# Side-chain swaps in a nanobody against a haloacid dehalogenase

An arginine on a helix of a haloacid dehalogenase from Gammaproteobacteria sits among three side chains of the starting nanobody. Arginine is a versatile partner, with a charged tip for polar bonds and a hydrocarbon stem for nonpolar packing.

Target sequence: MRLIIFDIDGTLVSGASSEARFARFLWQQGALGLRQLAAFAWFTLRYLPRFGRHVMQKNKAYLSGHSERHIADLATRFVAEVLPEVLSPAVVERLRHHQQAGDRVVLLSGTPQFIADALAEALEVREAIGARCCTENGVFTAAPPRRHPYGPTKIDAAETLAAHAKLPLDEAVAFGDSINDAYLFRVVGEAIAVEPDRRLSREAVGAGWEIITGQASPMA

Starting binder sequence: EVQLLESGGGEVQPGGSLRLSCAASGFTPSIKQMSWYRQAPGKQREWVSTITSGGRTKYAESVKGRFTISRDNAKNTLYLQMSSLRAEDTAVYYCAAFVLRSGLGVSRSDRLKEYWGQGTLVTVKP

Here is the predicted structure of the unmutated complex.
């Protein structure tokens, strides 16, 4: 039994990120009004000096004013109605293979926790760590996330997942697509780069990590 | 601070064997990966082999079946057993270690630190 760690965006979900797709879903549901748009713009201006080029990854202000329960319900619908068409068949096949082998599969992503949780439920995965967005009295605020697994902080999140599973992280398998996953890749037993960006591709060649495409095997 | 010292390079005839060593010194129980790289004159540095702290090994296709990587975790020493050497194996061989740092005062950007040795020359004579 090994711990198997999957990234979501760019790995399980192809094309546009799950968060970007969720924001569009919220727009289509009438859930993004002037308040959310203004909060998003304000966050960008307020936090650009602090976060630099990462400000967009930290910007969860489009959620401002929505209840946690309402967003969780919308996330469940979003995962059921939108995400199935954009899941990477090859990566899902790898995930199902590990589940059938009795391995402990987990999700680890910078996407909001409520998206990660809804996707984990749909994939029959017991545990997921995503970005913990700020709330007050059950309502989202415009503050930066309390926890955001990205780059080196993915190591801390992976250590938490390994501790919960009671499995060694240095025997784990990790799937990811971007240079920000390279930190995690260096501490696991086996690393698999899924359609990696240019920087991760260079690291994968230089470290002997497996590179796969997101498309299903043609044999089925 | 971790320091890496390679040894075992030299001249050898085609088909010969050499064993490279890389001793890691410093107080470093958290070495996660150790690797061998090589750089031939006028070429880019290329990956040769990696071993994880759990003992999983990986090899470049050009060396599979001829090279064997191993490590002694108690001594923090990495080995590369090279057999059936060819002229194209002539290069400076570098040891690299990836160390997970922990404890008080370690910033998030410093959690994973990469260390390199000075290199040892392997020459396979024509």
């Amino acid at each position: 039994m090994r711990l198997i760690i999957f990234d979501i965006d760019g790995t399980l979900v192809s094309g546009a990120s799950s968060e970007a797709r969720f924001a569009r879903f919220l727009w289509q549901q009438g859930a993004l009004g002037l308040r959310q748009l203004a909060a998003f713009a304000w966050f960008t201006l307020r936090y650009l000096p602090r976060f630099g080029r990462h400000v967009m990854q930290k910007n969860k202000a489009y959620l401002s004013g929505h209840s946690e329960r309402h967003i969780a319900d919308l996330a469940t619908r979003f995962v059921a109605e939108v995400l199935p068409e954009v899941l990477s068949p090859a990566v899902v096949e790898r995930l199902r293979h590990h589940q059938q082998a009795g391995d402990r599969v987990v999700l680890l992503s910078g996407t909001p926790q409520f998206i990660a949780d809804a996707l984990a439920e749909a994939l029959e995965v017991r545990e997921a760590i995503g970005a913990r967005c700020c709330t007050e009295n059950g309502v989202f605020t415009a503050a930066p996330p309390r926890r955001h697994p990205y780059g080196p902080t993915k190591i801390d999140a992976a250590e938490t997942l390994a501790a919960h599973a009671k499995l060694p992280l240095d025997e784990a398998v990790a799937f990811g697509d971007s240079i920000n996953d390279a930190y995690l890749f260096r501490v696991v037993g086996e690393a698999i780069a899924v359609e990696p960006d240019r920087r991760l591709s260079r690291e994968a060649v230089g470290a002997g990590w497996e590179i796969i495409t997101g498309q299903a095997s043609p044999m089925a | 601070e971790v320091q890496l010292l390679e040894s075992g390079g030299g001249e050898v005839q085609p088909g010969g064997s050499l064993r490279l060593s890389c001793a890691a010194s410093g107080f470093t129980p958290s070495i996660k990966q150790m690797s061998w790289y090589r750089q031939a004159p006028g070429k880019q540095r290329e990956w040769v082999s990696t071993i994880t702290s759990g003992g999983r090994t990986k090899y470049a296709e050009s060396v599979k079946g001829r090279f064997t990587i191993s490590r002694d975790n108690a001594k923090n020493t990495l080995y590369l057993q090279m057999s059936s050497l060819r002229a194209e194996d002539t290069a400076v061989y570098y040891c690299a270690a990836f160390v997970l740092r922990s404890g008080l005062g370690v910033s998030r950007s410093d959690r994973l630190k990469e260390y390199w040795g000075q290199g040892t020359l392997v020459t396979v004579k024509p």

Numbering runs sequentially along each chain and follows no antibody scheme. The arginine is target R186, met by binder Q33 in the CDR1 loop and by F98 and L112 in CDR3. Elsewhere, CDR3 lies along the target helix spanning T153 to E159, CDR2 approaches target D170 and G189, and framework residues Y37 and W47 rest against target G206.

All structures and effects on binding here are a prediction model's presumably reasonable guesses, and none has been measured. Each design makes one swap in the working design, the best sequence so far.

## L to F at position 112

Binder L112 lies against target R186, and the swap replaces its branched side chain with an aromatic ring. This design ranks far worse than the start. The model cannot place it with confidence, so its contacts are unknown, but the ring may be too bulky for the space. Leucine stays.

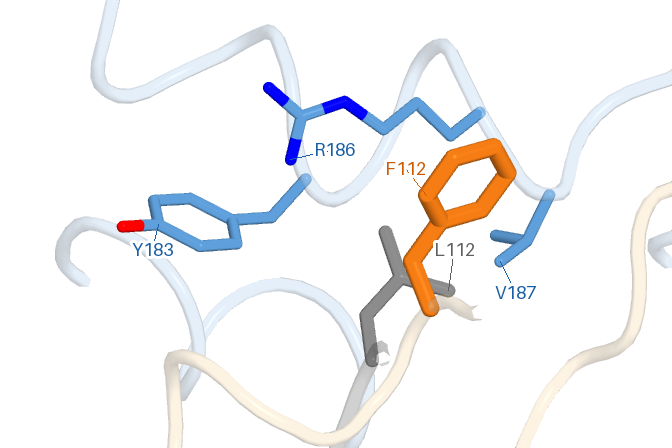
L to F at position 112 is shown with the old side chain in gray, the new one in orange, and target Y183, R186 and V187 in blue. The close-ups each come from a single predicted structure, whose polar contacts are dashed; the text goes by what most predictions agree on, which may be fewer bonds.

## L to Y at position 112

The same leucine beside target R186 now becomes tyrosine, a ring bearing a hydroxyl. The result is expected to be a much weaker binder and is set aside. Again no reliable pose emerges, and the two aromatic swaps together suggest that shape matters here.

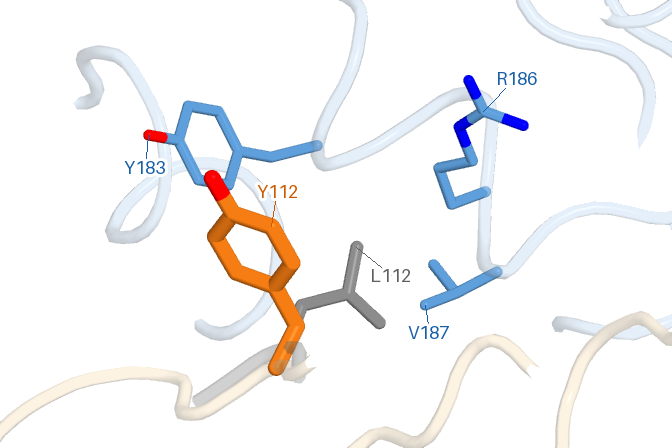
L to Y at position 112 is overlaid on the earlier pose near target Y183, R186 and V187.

## P to G at position 29

Binder P29, in CDR1, makes no lasting contact with the target. With glycine there, the sequence ranks better and becomes the working design. G29 has no consistent partner either, so contacts do not explain the gain. Removing proline's backbone restraint may let the loop settle more comfortably.

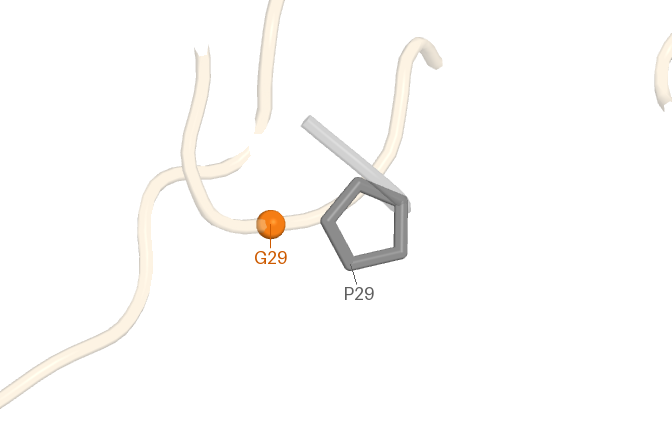
P to G at position 29 is shown with the old binder laid onto the new pose and no target residue close enough to draw.

## K to L at position 32

Binder K32 rests on target V187, and leucine offers that nonpolar neighbor an uncharged partner. By the model, this design is far less likely to bind, so lysine remains. Its placement is uncertain, but lysine's charge or reach may supply something that hydrocarbon packing alone cannot.

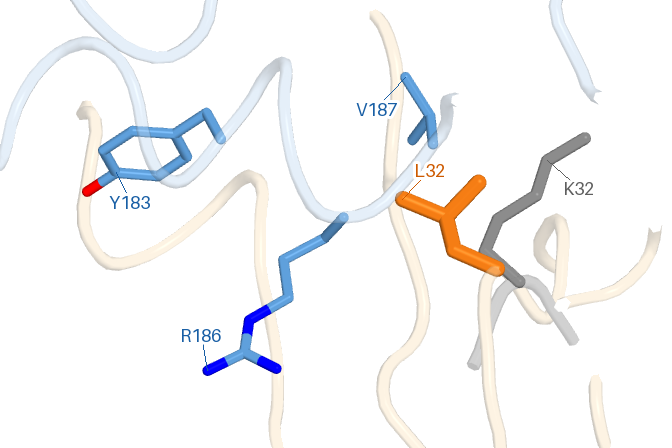
K to L at position 32 is overlaid on the earlier pose near target Y183, R186 and V187.

## K to H at position 58

In CDR2, binder K58 only grazes target G208. Swapping it for histidine is predicted to be strongly deleterious, and the working design is unchanged. No dependable pose results, and so light a contact hardly explains the loss. Perhaps a flexible, charged chain fits this edge better than a ring.

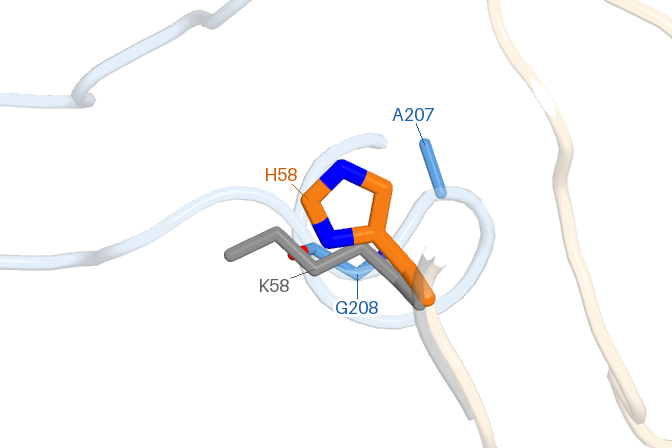
K to H at position 58 is overlaid on the earlier pose beside target A207 and G208.

## R to Y at position 111

Binder R111 forms salt bridges with target D156 and E159, about one helical turn apart. The tyrosine design ranks far worse and is dropped. The model finds no convincing arrangement for it, probably because a neutral ring cannot replace a positive group that pairs with both carboxylates.

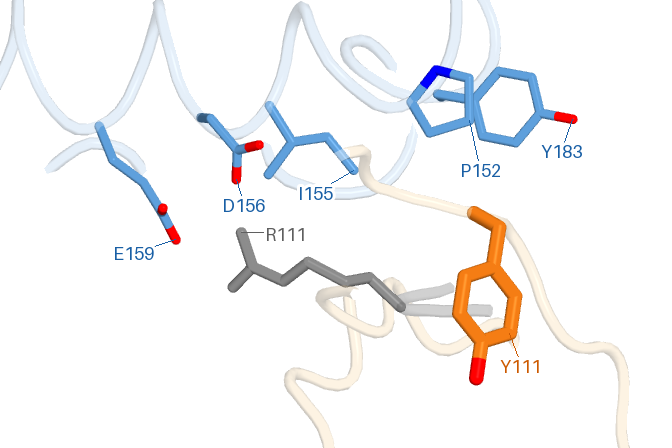
R to Y at position 111 is overlaid on the earlier pose with target P152, I155, D156, E159 and Y183.

## Q to V at position 33

In the working design, binder Q33 lies against target R186 and hydrogen bonds to it and to the backbone of target F185. Valine here is expected to make a much weaker binder, so glutamine is kept. The new complex is poorly defined. A likely cause is that valine lacks glutamine's slender reach and polar amide.

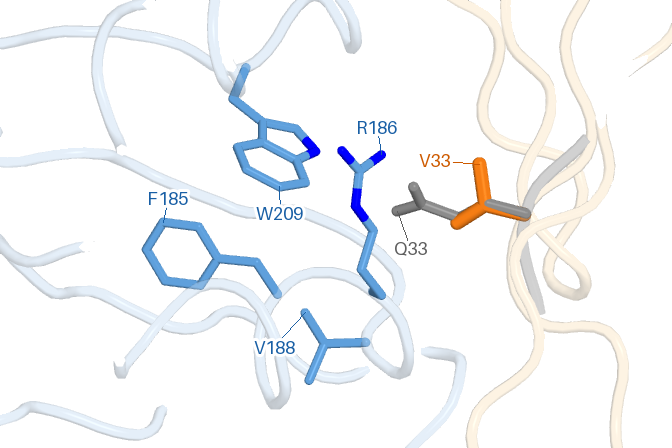
Q to V at position 33 is overlaid on the earlier pose with target F185, R186, V188 and W209.

## T to Y at position 50

Binder T50 brushes target A207, and tyrosine puts a much larger side chain in its place. The model rates this design far less likely to bind, and threonine stays. With no trustworthy pose, crowding is only an inference: the ring may not fit where binder W47 already covers target G206 to G208.

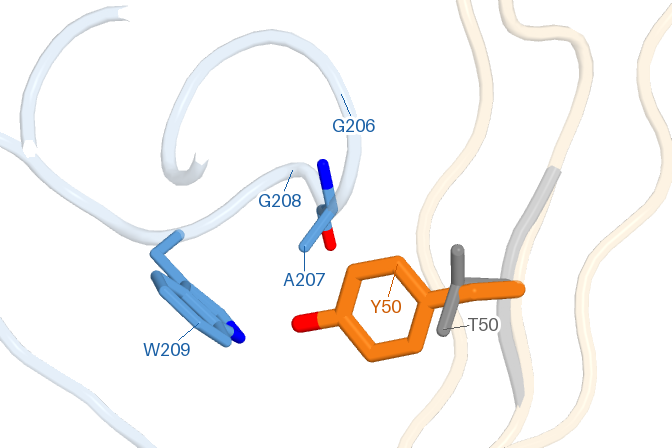
T to Y at position 50 is overlaid on the earlier pose beside target G206 to W209.

## R to Q at position 56

Binder R56 contacts target G189 and sits near the like charge of target R2. Neutral glutamine ranks far worse and is not carried forward. Q56 still meets G189, but the binder's pose shifts. Any relief from repulsion seems outweighed by losing arginine's length or its charge, which may suit nearby target E190.

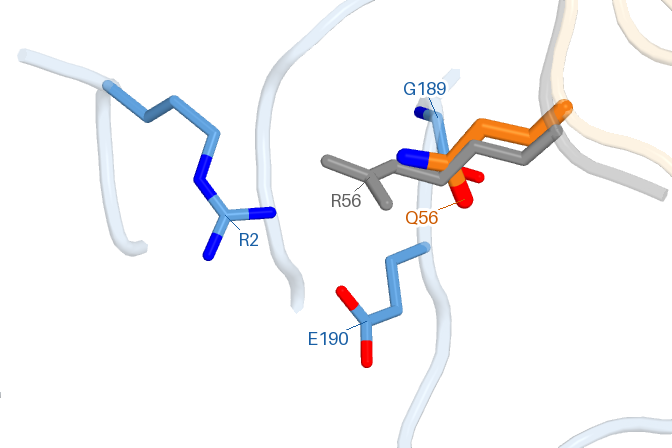
R to Q at position 56 is shown with target R2, G189 and E190.

## S to G at position 53

Binder S53 makes only glancing contact with target D170 in the working design. Removing its side chain is predicted to be beneficial, and G53 joins G29 in the working design.

Glycine also just skims D170, and the contacts change elsewhere. Binder K32 gains a salt bridge with D170 and binder T52 settles against target G189, while binder Q33 loses its earlier hydrogen bonds to target F185 and R186. A smaller, more flexible residue may let the loops reseat around the aspartate.

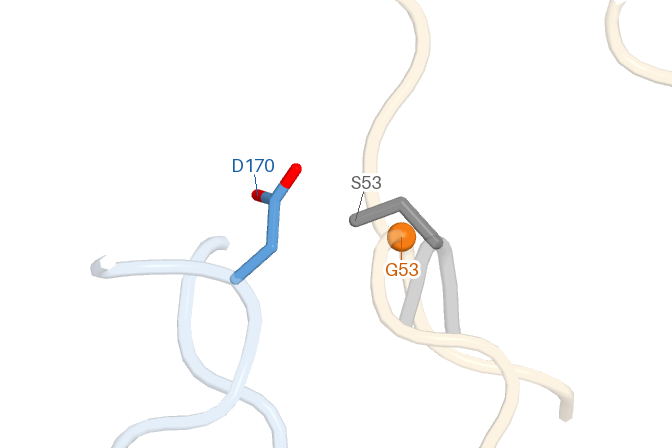
S to G at position 53 is shown beside target D170.

## R to K at position 108

Binder R108 now leans on target D156 and forms a salt bridge with it. Lysine, which keeps the charge, is predicted to be neutral in effect, so arginine remains. K108 lies against target T153 instead, binder W47 gains a hydrogen bond to the backbone of target G206, and binder K58 meets target G208. These gains may offset the lost bridge.

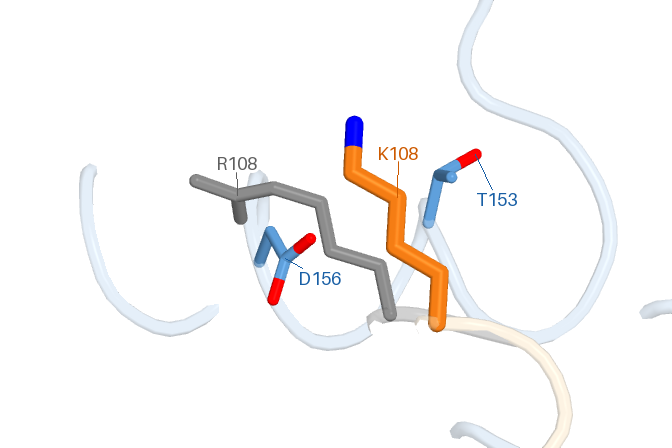
R to K at position 108 is shown with target T153 and D156.

## L to R at position 100

Binder L100 makes a nonpolar contact with target I155. With arginine there, the design is expected to bind far more weakly and is discarded. The model settles on no clear pose. Although target E159 is nearby, pressing a charged group against isoleucine probably costs more than any attraction repays.

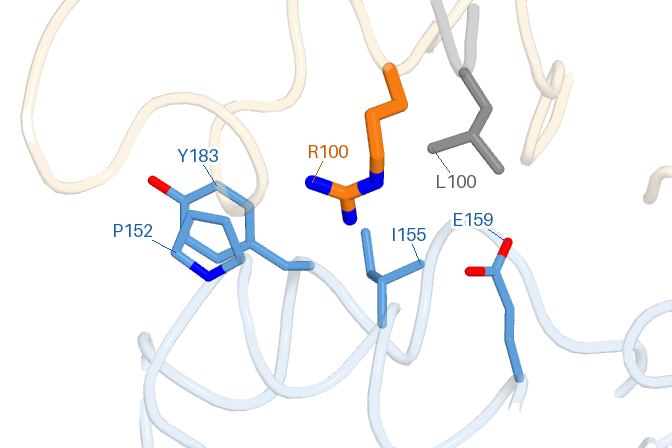
L to R at position 100 is overlaid on the earlier pose with target P152, I155, E159 and Y183.

## S to Y at position 109

Binder S109, in CDR3, scarcely reaches target P152. The tyrosine version is more likely to bind, by the model, and becomes the working design. Y109 rests on target T153, suggesting that the ring covers surface beyond serine's reach.

Elsewhere, binder R56 gains a salt bridge with target E190, binder W47 a hydrogen bond to the backbone of target G206, and binder K58 a contact with target G208. The last two also appear with lysine at 108, so they are unlikely to explain the gain alone.

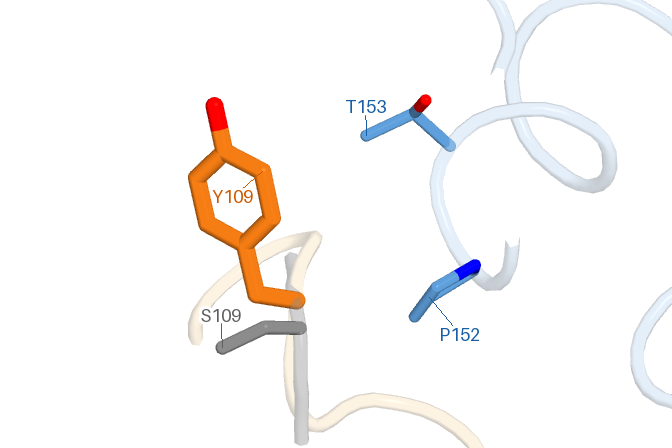
S to Y at position 109 is shown with target P152 and T153.

## R to W at position 56

Binder R56 now pairs with target E190 while remaining close to target R2. Tryptophan in its place ranks worse, and arginine is retained. W56 lies against target R2 and G189, but this packing apparently does not repay the lost salt bridge. Both neutral replacements point to a use for positive charge here.

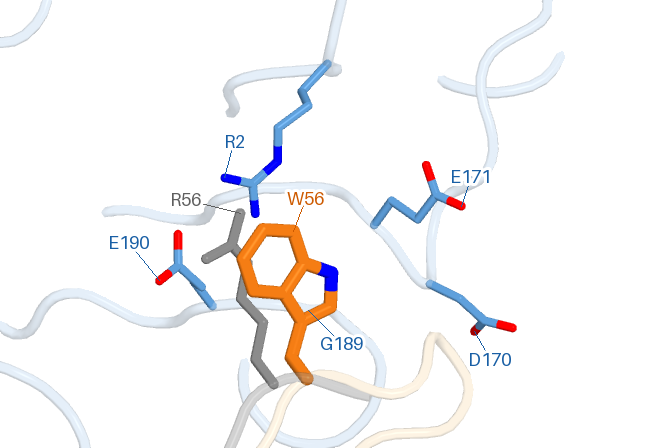
R to W at position 56 is shown with target R2, D170, E171, G189 and E190.

## K to F at position 32

Binder K32 now both bridges to target D170 and touches target V187. Phenylalanine is predicted to be highly deleterious and is not adopted. It yields no credible pose. Like leucine, it could in principle pack against valine, but it has no charge to offer the aspartate.

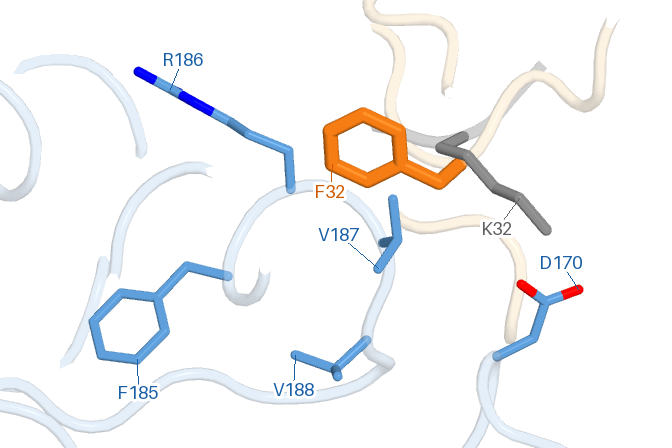
K to F at position 32 is overlaid on the earlier pose with target D170 and F185 to V188.

## Q to Y at position 33

Binder Q33 now holds target R186 through a hydrogen bond between their backbones. The tyrosine design ranks far worse, leaving the working design as it is. Its position on the target is unresolved. A backbone bond needs no particular side chain, so the ring may instead crowd the site or distort the loop.

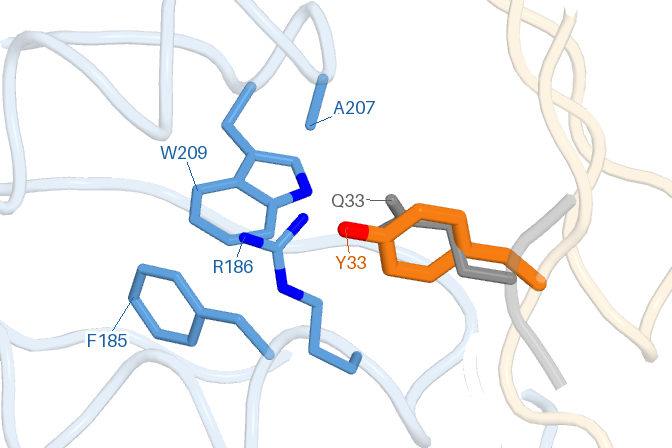
Q to Y at position 33 is overlaid on the earlier pose with target F185, R186, A207 and W209.

## The design with G29, G53 and Y109

The best design carries P to G at position 29, S to G at position 53 and S to Y at position 109. It ranks far better than the start, and its interface is predicted with confidence.

Final binder sequence: EVQLLESGGGEVQPGGSLRLSCAASGFTGSIKQMSWYRQAPGKQREWVSTITGGGRTKYAESVKGRFTISRDNAKNTLYLQMSSLRAEDTAVYYCAAFVLRSGLGVSRYDRLKEYWGQGTLVTVKP

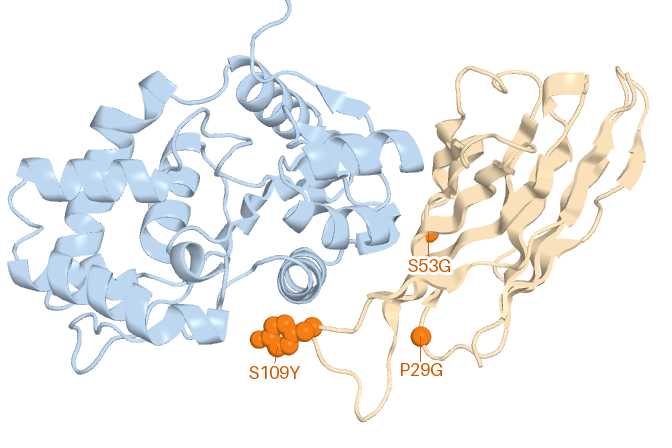
The final complex shows the target in pale blue, the binder in pale orange, and side chains that differ from the start as orange spheres.

## What this target wants from a binder

The predictions favor a nonpolar center: binder L112 against target I155, Y183 and R186, binder L100 against I155, and binder F98 against R186. Binder Q33 bonds to the backbone of R186 and is preferred to both valine and tyrosine. Binder Y37 and W47 hydrogen bond to the backbone of target G206, though they, like F98, are untested by swaps.

Around that center, the model favors long, positive side chains facing the target's acids: binder K32 with D170, R56 with E190, and R111 with D156 and E159. It also prefers lysine to histidine at binder position 58, beside target G208, while position 108 accepts arginine or lysine. Glycine suits binder positions 29 and 53, and tyrosine at 109 adds packing on target T153.

The predictions argue against neutralizing binder positions 32, 56 or 111, putting arginine at 100, or introducing large rings at 33, 50 or 112.